# Side-chain recognition between an antibody Fv and an acylphosphatase

The target was an acylphosphatase from Actinomycetota, a small enzyme of a family that hydrolyses acyl phosphates.

Target sequence: MTDVARPDVQACEQVRLTAWVRGRVQGVGFRWWVRARALELGLTGVARNLPDSRVEVVAEGPRERCAELLELLSGVPRHGRPGFVAGVTAEWSTARGGYSGFTQA

Starting Fv: VH: QVQLVQSGAEVKKPGSSVKVSCKASGGTLSDMFVHWVRQAPGQGLEWIGRIFTVDGSTNYNQKFKGRATITADKSTSTAYMELSSLRSEDTAVYYCARYLFWSLISAEYWGQGTLVTVSS VL: QIQLTQSPSSLSASVGDRVTITCSASSSVLRIYWYQQKPGKAPKAWIYYTDSLASGVPSRFSGSGSGTDYTLTISSLQPEDFATYYCQQRLSSPPTFGGGTKVEIK

Predicted structure:
């Protein structure tokens, strides 16, 4: 157990981001890339392929970290983002919990 | 592109309050952070706080906690910053800015600034 | 709170000179953002994510660094580069700015 000298840090409020990513994003390593970025941001959740060729990304964590993930999904490709993103639709809601880490589905 | 237009300059007496507005045009305040930053004459930049417009969540620099209040009205695409108990050292240009906190990539938009002068 | 120290606080240089501005953090940061501000104007995002130029920024500007030490470099100073430059960290709340470096053209 690590001793913590000052536990006065401001509590991080949790949020849920649900993003639907359109484009050439299935079968190209995109979900693996999303998972890597989410883990670096300390987010929990899942990236899953949908039957209509979209990828659904559900991420929970601090608002700023979820917003950063959304920018990574929708902005100029960075960190070797595979495939091609034609567009992203996003919805914000209350974090529900229940995720262990960040997975692919 | 989104433009942020701020309310005009204000002259205030010590002990009073000021409320600066920041209206988004060419877009909305949805799904964004609105940050407030000030700059005293001849000085650097100082972050005051931000609002996440989706849910109204705020976070403040401890220096201003208790005096600053940041709000947003989605129906008018306008954010506000109110600073109470004004002192002469609060004389500054107050900027609103849209950028993602901890963002890897952001198109940042800044308002033109609002001069607030606090004098007797 | 992470303190950023910029050096120098001001400088004068001739058109064509190479100019280097430093930003030192009180603890390790992952990335630094740079702003250009001209008198009477709002700051403009100039370099983000340490080394990525914002749209419209001339290629004579570059950024580099890691850990606690970061730089902004102008390879060949031009008259329109007269401004104050600020660094910013966003790793830890509150986000903080350096004290600024004023660049004057001789």
């Amino acid at each position: 157990m690590t001793d913590v000298a000052r536990p006065d840090v401001q509590a991080c409020e949790q949020v849920r981001l649900t993003a639907w990513v359109r484009g050439r994003v299935q079968g190209v390593g995109f979900r693996w890339w999303v998972r890597a970025r989410a883990l670096e941001l300390g987010l929990t959740g899942v990236a899953r392929n949908l039957p209509d060729s979209r990828v659904e990304v559900v991420a929970e964590g601090p608002r700023e970290r979820c917003a950063e993930l959304l920018e990574l999904l929708s902005g100029v490709p960075r960190h070797g983002r595979p495939g091609f993103v034609a567009g992203v639709t996003a919805e914000w809601s209350t974090a529900r919990g229940g995720y262990s880490g960040f997975t692919q589905a | 592109q989104v433009q942020l237009v701020q309310s005009g300059a204000e002259v205030k007496k010590p002990g009073s309050s000021v409320k600066v507005s920041c209206k988004a045009s060419g877009g909305t305040l949805s799904d964004m952070f609105v940050h407030w930053v000030r700059q005293a004459p001849g000085q650097g930049l100082e972050w005051i706080g931000r609002i996440f417009t989706v849910d109204g969540s705020t976070n403040y620099n401890q220096k201003f906690k208790g005096r600053a209040t940041i709000t947003a009205d989605k129906s008018t695409s306008t954010a506000y910053m109110e600073l109470s108990s004004l002192r002469s050292e609060d004389t500054a240009v107050y900027y609103c800015a849209r950028y993602l906190f901890w963002s890897l990539i952001s198109a940042e938009y800044w308002g033109q600034g609002t001069l607030v002068t606090v004098s007797s | 709170q992470i303190q950023l120290t910029q050096s120098p606080s001001s400088l004068s240089a001739s058109v064509g000179d190479r100019v280097t501005i430093t930003c030192s953090a009180s603890s390790s940061v992952l990335r630094i953002y740079w702003y250009q501000q001209k008198p009477g104007k709002a700051p403009k995002a100039w370099i983000y994510y340490t080394d990525s130029l914002a749209s419209g920024v001339p290629s004579r500007f570059s950024g580099s660094g890691s850990g606690t030490d970061y730089t902004l470099t102008i390879s060949s100073l031009q008259p329109e580069d007269f401004a104050t430059y600020y660094c910013q960290q966003r790793l830890s709340s509150p986000p903080t700015f350096g004290g600024g470096t004023k660049v004057e053209i001789k």

The site was largely helical, presenting target Arg63, Glu64 and Ala67, flanked by Trp92 on a strand and Arg78 in a loop. Below, antibody residues are marked VH or VL, unmarked residues belong to the target, and numbering is sequential along each chain. All structures and effects on binding were computed rather than measured.

## Trial 1: VH Trp102Gly + VH Leu104Gly + VL Arg31Tyr

VH Trp102 and VH Leu104, in CDR-H3, had no stable target contact, while VL Arg31, in CDR-L1, grazed Glu68. The modelled interface improved, and all three substitutions were carried forward.

VL Tyr31 hydrogen-bonded to Glu40 and lay against His79, and VL Leu30 gained contact with Leu41. VH Gly104 brushed Ser74, Gly75 and Val76, whereas VH Gly102 had no consistent partner. Shedding bulk may have let CDR-H3 settle closer, but this trial alone could not apportion credit.

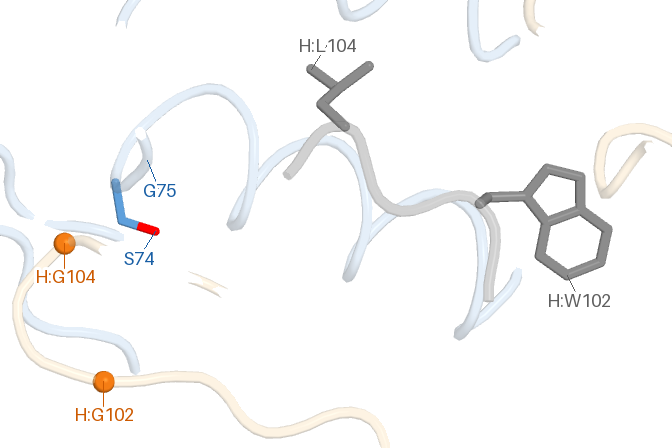
VH Trp102Gly + VH Leu104Gly near Ser74 and Gly75, with the old binder laid onto the new pose, old side chains gray, new ones orange and target residues blue. Each close-up shows one of several predicted models, with close polar atoms joined by dashes; only those that persist from model to model count as bonds in the text.

## Trial 2: VL Tyr31Val

Valine replaced the tyrosine that engaged Glu40 and His79. The variant ranked far worse than the best design so far. VL Val31 only skimmed Glu68 and His79, and VL Leu91 lost its packing against Arg65. A short, nonpolar side chain probably lacked the reach and hydrogen-bond donor that these glutamates favored.

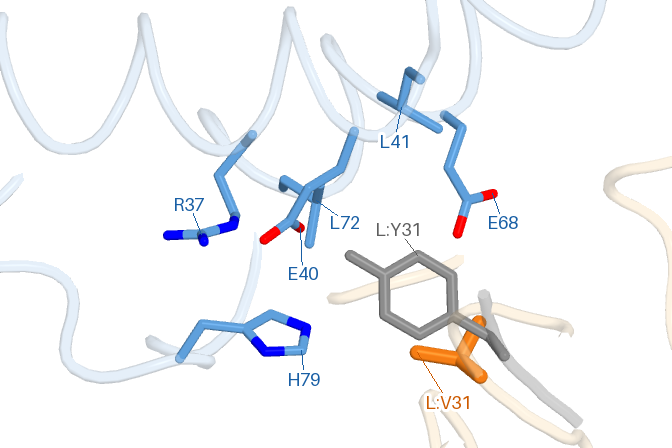
VL Tyr31Val with Glu40, Glu68 and His79.

## Trial 3: VL Leu30Gln

This CDR-L1 leucine rested against Glu40 and Leu41. Glutamine brought a predicted loss. It hydrogen-bonded to the Glu40 backbone but gave up Leu41, and the pose shifted, parting VH Met32 from Trp92 and breaking the hydrogen bond from VL Tyr33 to Glu68. The new polar contact apparently did not repay these losses.

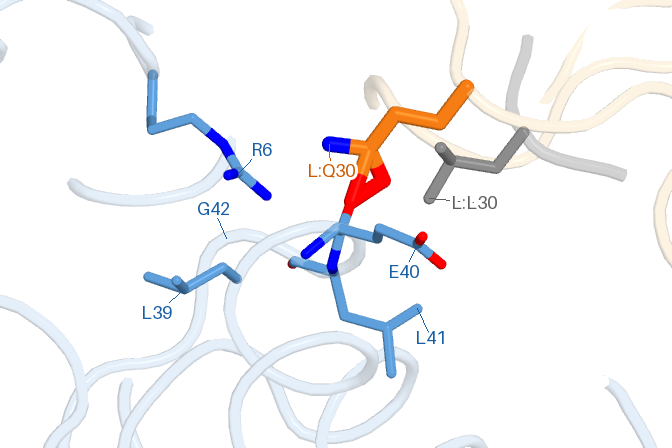
VL Leu30Gln beside Glu40 and Leu41.

## Trial 4: VH Arg50Thr

In CDR-H2, VH Arg50 formed a salt bridge with Glu64. Threonine was predicted to be severely damaging, and the Fv could no longer be placed reliably. Being short and neutral, threonine presumably left the carboxylate without its partner.

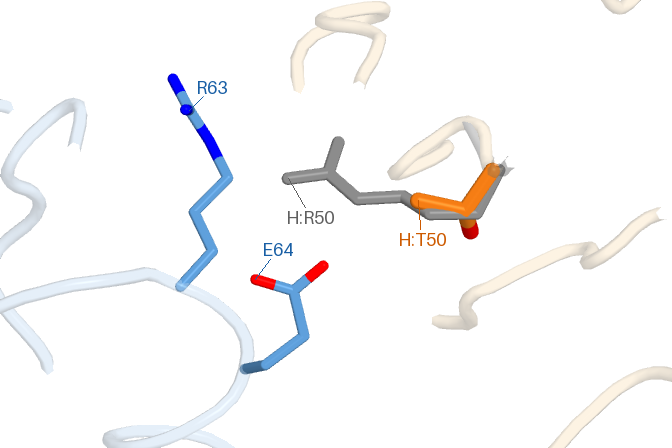
VH Arg50Thr near Arg63 and Glu64.

## Trial 5: VH Phe33Ala + VH Val54Ile + VH Ser106Pro

VH Phe33, in CDR-H1, covered Arg63, Glu64 and Ala67; VH Val54, in CDR-H2, met Trp92; and VH Ser106, in CDR-H3, lightly touched Glu71. The modelled interface deteriorated sharply, leaving no dependable pose. Removal of the aromatic ring was a plausible cause, although crowding by isoleucine or backbone restriction by proline could have contributed.

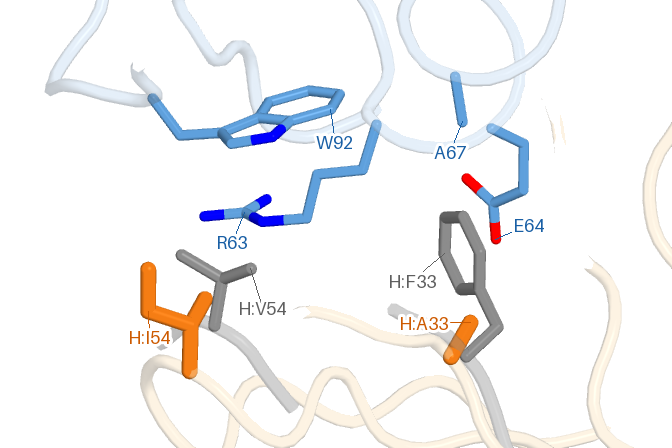
VH Phe33Ala + VH Val54Ile near Arg63, Glu64, Ala67 and Trp92, with the variant laid onto the earlier pose.

## Trial 6: VH Phe101Tyr + VH Gly104Lys + VL Tyr48Phe

Within CDR-H3, VH Phe101 leaned on Ala67 and Glu71, and VH Gly104 skirted Ser74 to Val76. The framework residue VL Tyr48 had no persistent target contact. Together the substitutions produced a large predicted loss and an uncertain binding mode. Lysine may have crowded the loop, or the added hydroxyl may have been costly to bury, but the effects were not separated.

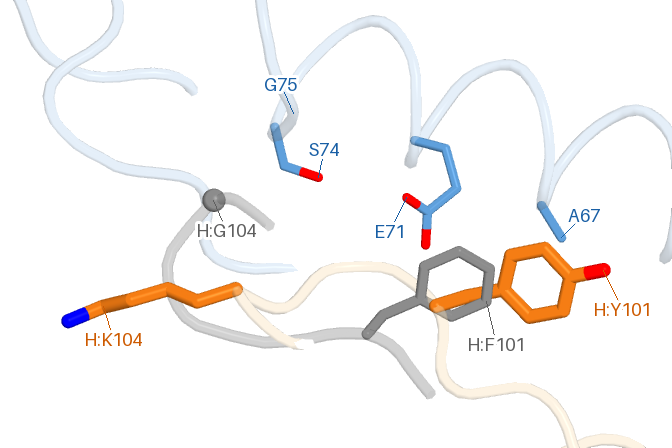
VH Phe101Tyr + VH Gly104Lys with Ala67, Glu71, Ser74 and Gly75.

## Trial 7: VH Ser57Trp

This CDR-H2 serine hydrogen-bonded to Glu13 and sat against Arg63. With tryptophan, the design ranked far worse. No trustworthy arrangement emerged, possibly because the indole was too large for the space beside Arg63.

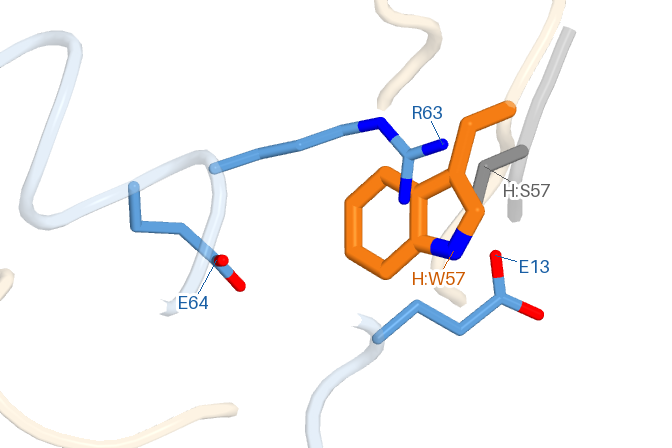
VH Ser57Trp near Glu13, Arg63 and Glu64.

## Trial 8: VH Phe33Ser

Serine replaced the ring lying across Arg63, Glu64 and Ala67. The predicted loss was large, and the orientation of the Fv became uncertain. Phenylalanine probably supplied a nonpolar cover for the alanine and the aliphatic stems of the charged residues, which serine could not provide.

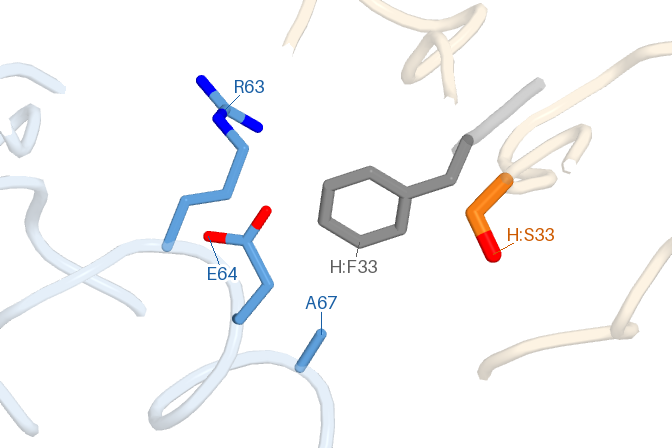
VH Phe33Ser facing Arg63, Glu64 and Ala67.

## Trial 9: VL Ser52Thr

VL Ser52, in CDR-L2, hydrogen-bonded to Arg78. Threonine, which adds a methyl group, ranked worse. The hydrogen bond survived, while VH Met32 lost contact with Trp92 elsewhere. The local contacts did not explain the result.

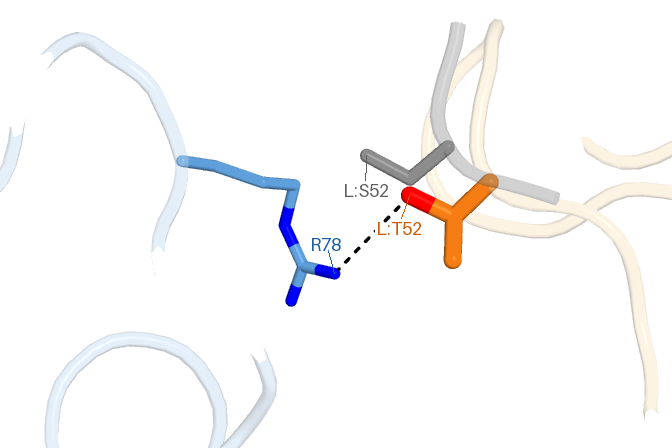
VL Ser52Thr beside Arg78.

## Trial 10: VH Asp55Tyr

VH Asp55, in CDR-H2, made a salt bridge with Arg63. On its replacement by tyrosine, the modelled interface deteriorated greatly and no pose was convincing. The likely cost was the loss of a complementary charge, perhaps compounded by added bulk.

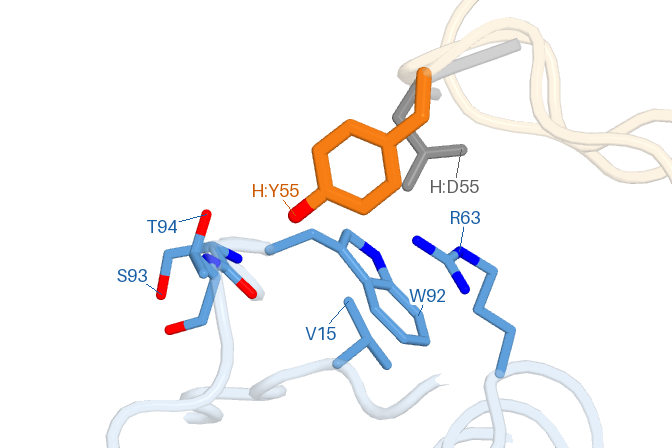
VH Asp55Tyr near Val15, Arg63 and Trp92, with the variant laid onto the earlier pose.

## Trial 11: VH Phe33Tyr

This substitution added a hydroxyl to the ring contacting Arg63, Glu64 and Ala67. It was predicted to be highly damaging and left the complex poorly defined. Aromatic character alone thus seemed insufficient: the hydroxyl may have lacked either room or a hydrogen-bonding partner.

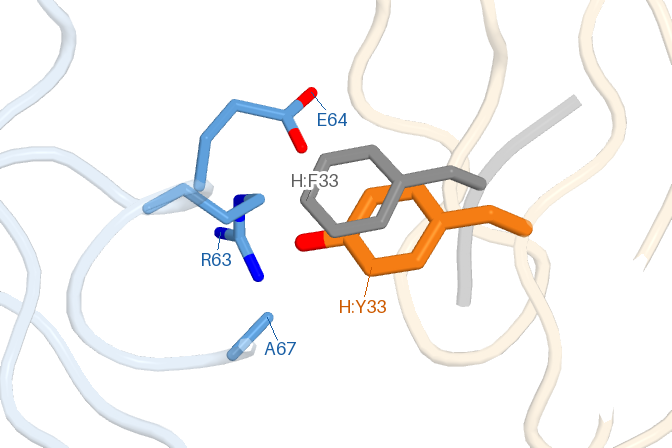
VH Phe33Tyr with Arg63, Glu64 and Ala67.

## Trial 12: VL Tyr31Arg

The tyrosine touching Glu40 and His79 was returned to the starting arginine. This gave a predicted gain and became the best design so far. VL Arg31 now formed a salt bridge with Glu68, and VH Phe101 reached Trp92, although VH Met32 lost Trp92 and VL Leu30 lost Leu41.

Arginine outranked tyrosine, which far outranked valine, suggesting a preference for a long hydrogen-bond donor, ideally a charged one. The design now differed from the start only by the two CDR-H3 glycines, so that pair was advantageous in the model without help from VL Tyr31.

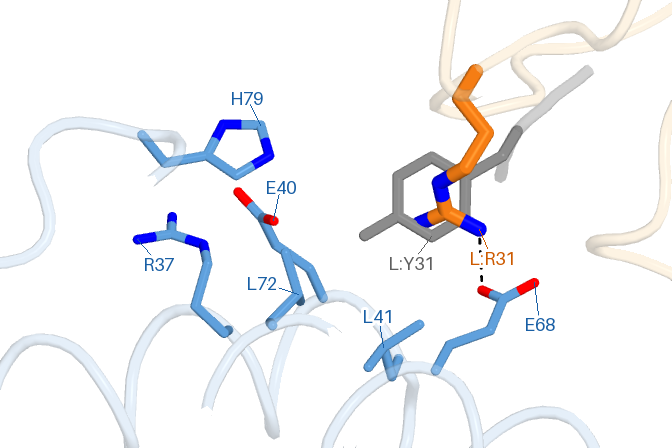
VL Tyr31Arg among Glu40, Leu41, Glu68 and His79.

## Trial 13: VL Ser92Asn

VL Ser92, in CDR-L3, made only glancing contact with Arg65. Asparagine was predicted to be advantageous and was retained. Its own contact remained marginal, but VL Leu30 regained Leu41, VL Tyr49 hydrogen-bonded to His79, and VL Leu91 moved its packing from Arg65 to Glu68. The benefit was probably indirect, arising from an adjustment of the VL loops.

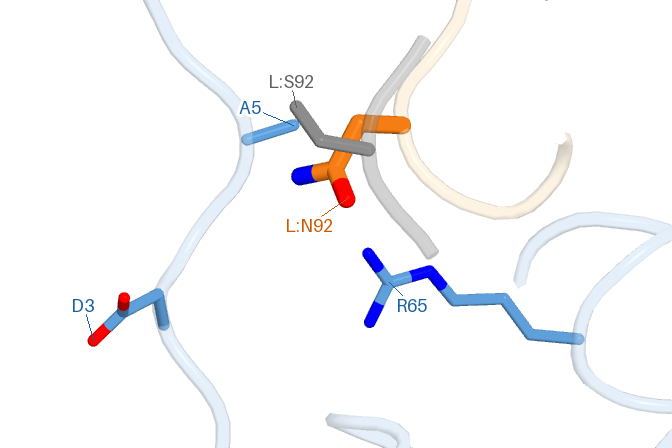
VL Ser92Asn near Asp3, Ala5 and Arg65.

## Trial 14: VH Phe33Ser

Serine was tried again in the updated design, where VH Phe33 still covered Arg63, Glu64 and Ala67. It ranked far worse than the best design so far.

VH Ser33 made no lasting contact, and the pose shifted. VH Arg50 gained a salt bridge with Glu13 but approached the like-charged Arg63. VH Ser106 gained a hydrogen bond to Glu71 as the VH Gly102 backbone lost one, and both VH Phe52 and VH Phe101 left Trp92. The missing ring appeared to have held the surrounding interface in register.

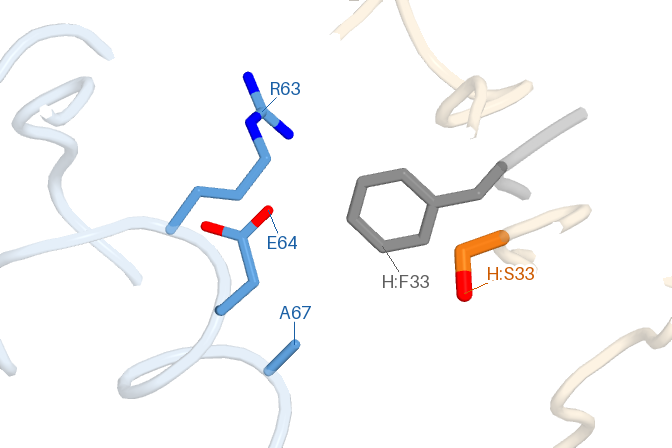
VH Phe33Ser beside Arg63, Glu64 and Ala67.

## Trial 15: VH Phe33Tyr + VH Arg50Asn + VL Leu91Tyr

VH Phe33 lay over Arg63, Glu64 and Ala67, and VH Arg50 paired with Glu64. In CDR-L3, VL Leu91 contacted Glu68 and hydrogen-bonded through its backbone to Arg65. A large predicted loss followed, with no reliable placement. VH Phe33Tyr had been damaging alone and asparagine could not keep the salt bridge, so both probably contributed; the effect of VL Leu91Tyr remained unknown.

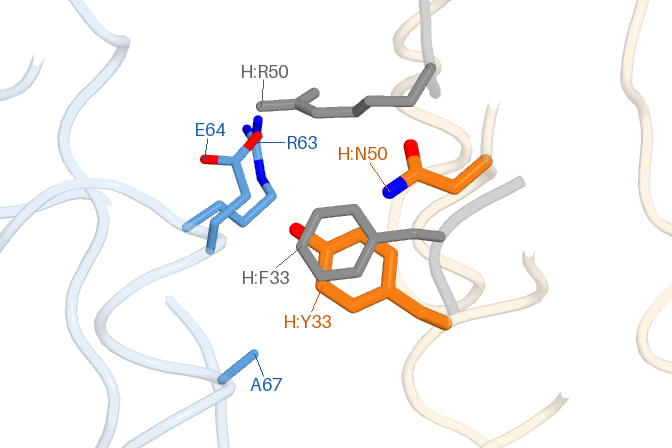
VH Phe33Tyr + VH Arg50Asn with Arg63, Glu64 and Ala67.

## The resulting design and the target's preferences

The best design overall came from trial 13. It carried VH Trp102Gly + VH Leu104Gly + VL Ser92Asn and ranked far better than the start, with a confidently modelled interface.

Final Fv: VH: QVQLVQSGAEVKKPGSSVKVSCKASGGTLSDMFVHWVRQAPGQGLEWIGRIFTVDGSTNYNQKFKGRATITADKSTSTAYMELSSLRSEDTAVYYCARYLFGSGISAEYWGQGTLVTVSS VL: QIQLTQSPSSLSASVGDRVTITCSASSSVLRIYWYQQKPGKAPKAWIYYTDSLASGVPSRFSGSGSGTDYTLTISSLQPEDFATYYCQQRLNSPPTFGGGTKVEIK

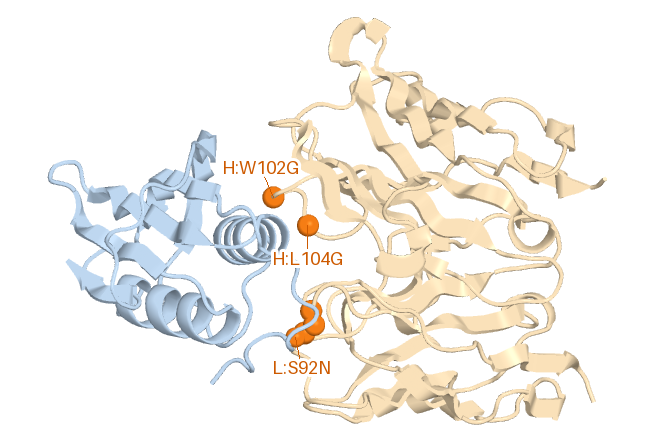
The whole final complex, with the target pale blue, the binder pale orange and side chains differing from the start as orange spheres.

In VH, the predictions favored phenylalanine at position 33 against the helix, with complementary charges alongside: VH Arg50 for Glu64 and VH Asp55 for Arg63. Nonpolar VH Phe52, VH Val54 and VH Phe101 gathered around Trp92. The glycine pair suited CDR-H3, whose backbone at VH positions 102 to 104 hydrogen-bonded to Glu71.

In VL, they favored leucine at position 30 against Leu41, arginine at 31 opposite Glu68, serine at 52 beside Arg78 and, for less evident reasons, asparagine at 92.

They disfavored shrinking or hydroxylating VH Phe33, removing either VH salt bridge, and placing a bulky ring at VH position 57 or a short nonpolar side chain at VL position 31. Glutamine at VL position 30 and threonine at VL position 52 carried smaller but clear predicted penalties.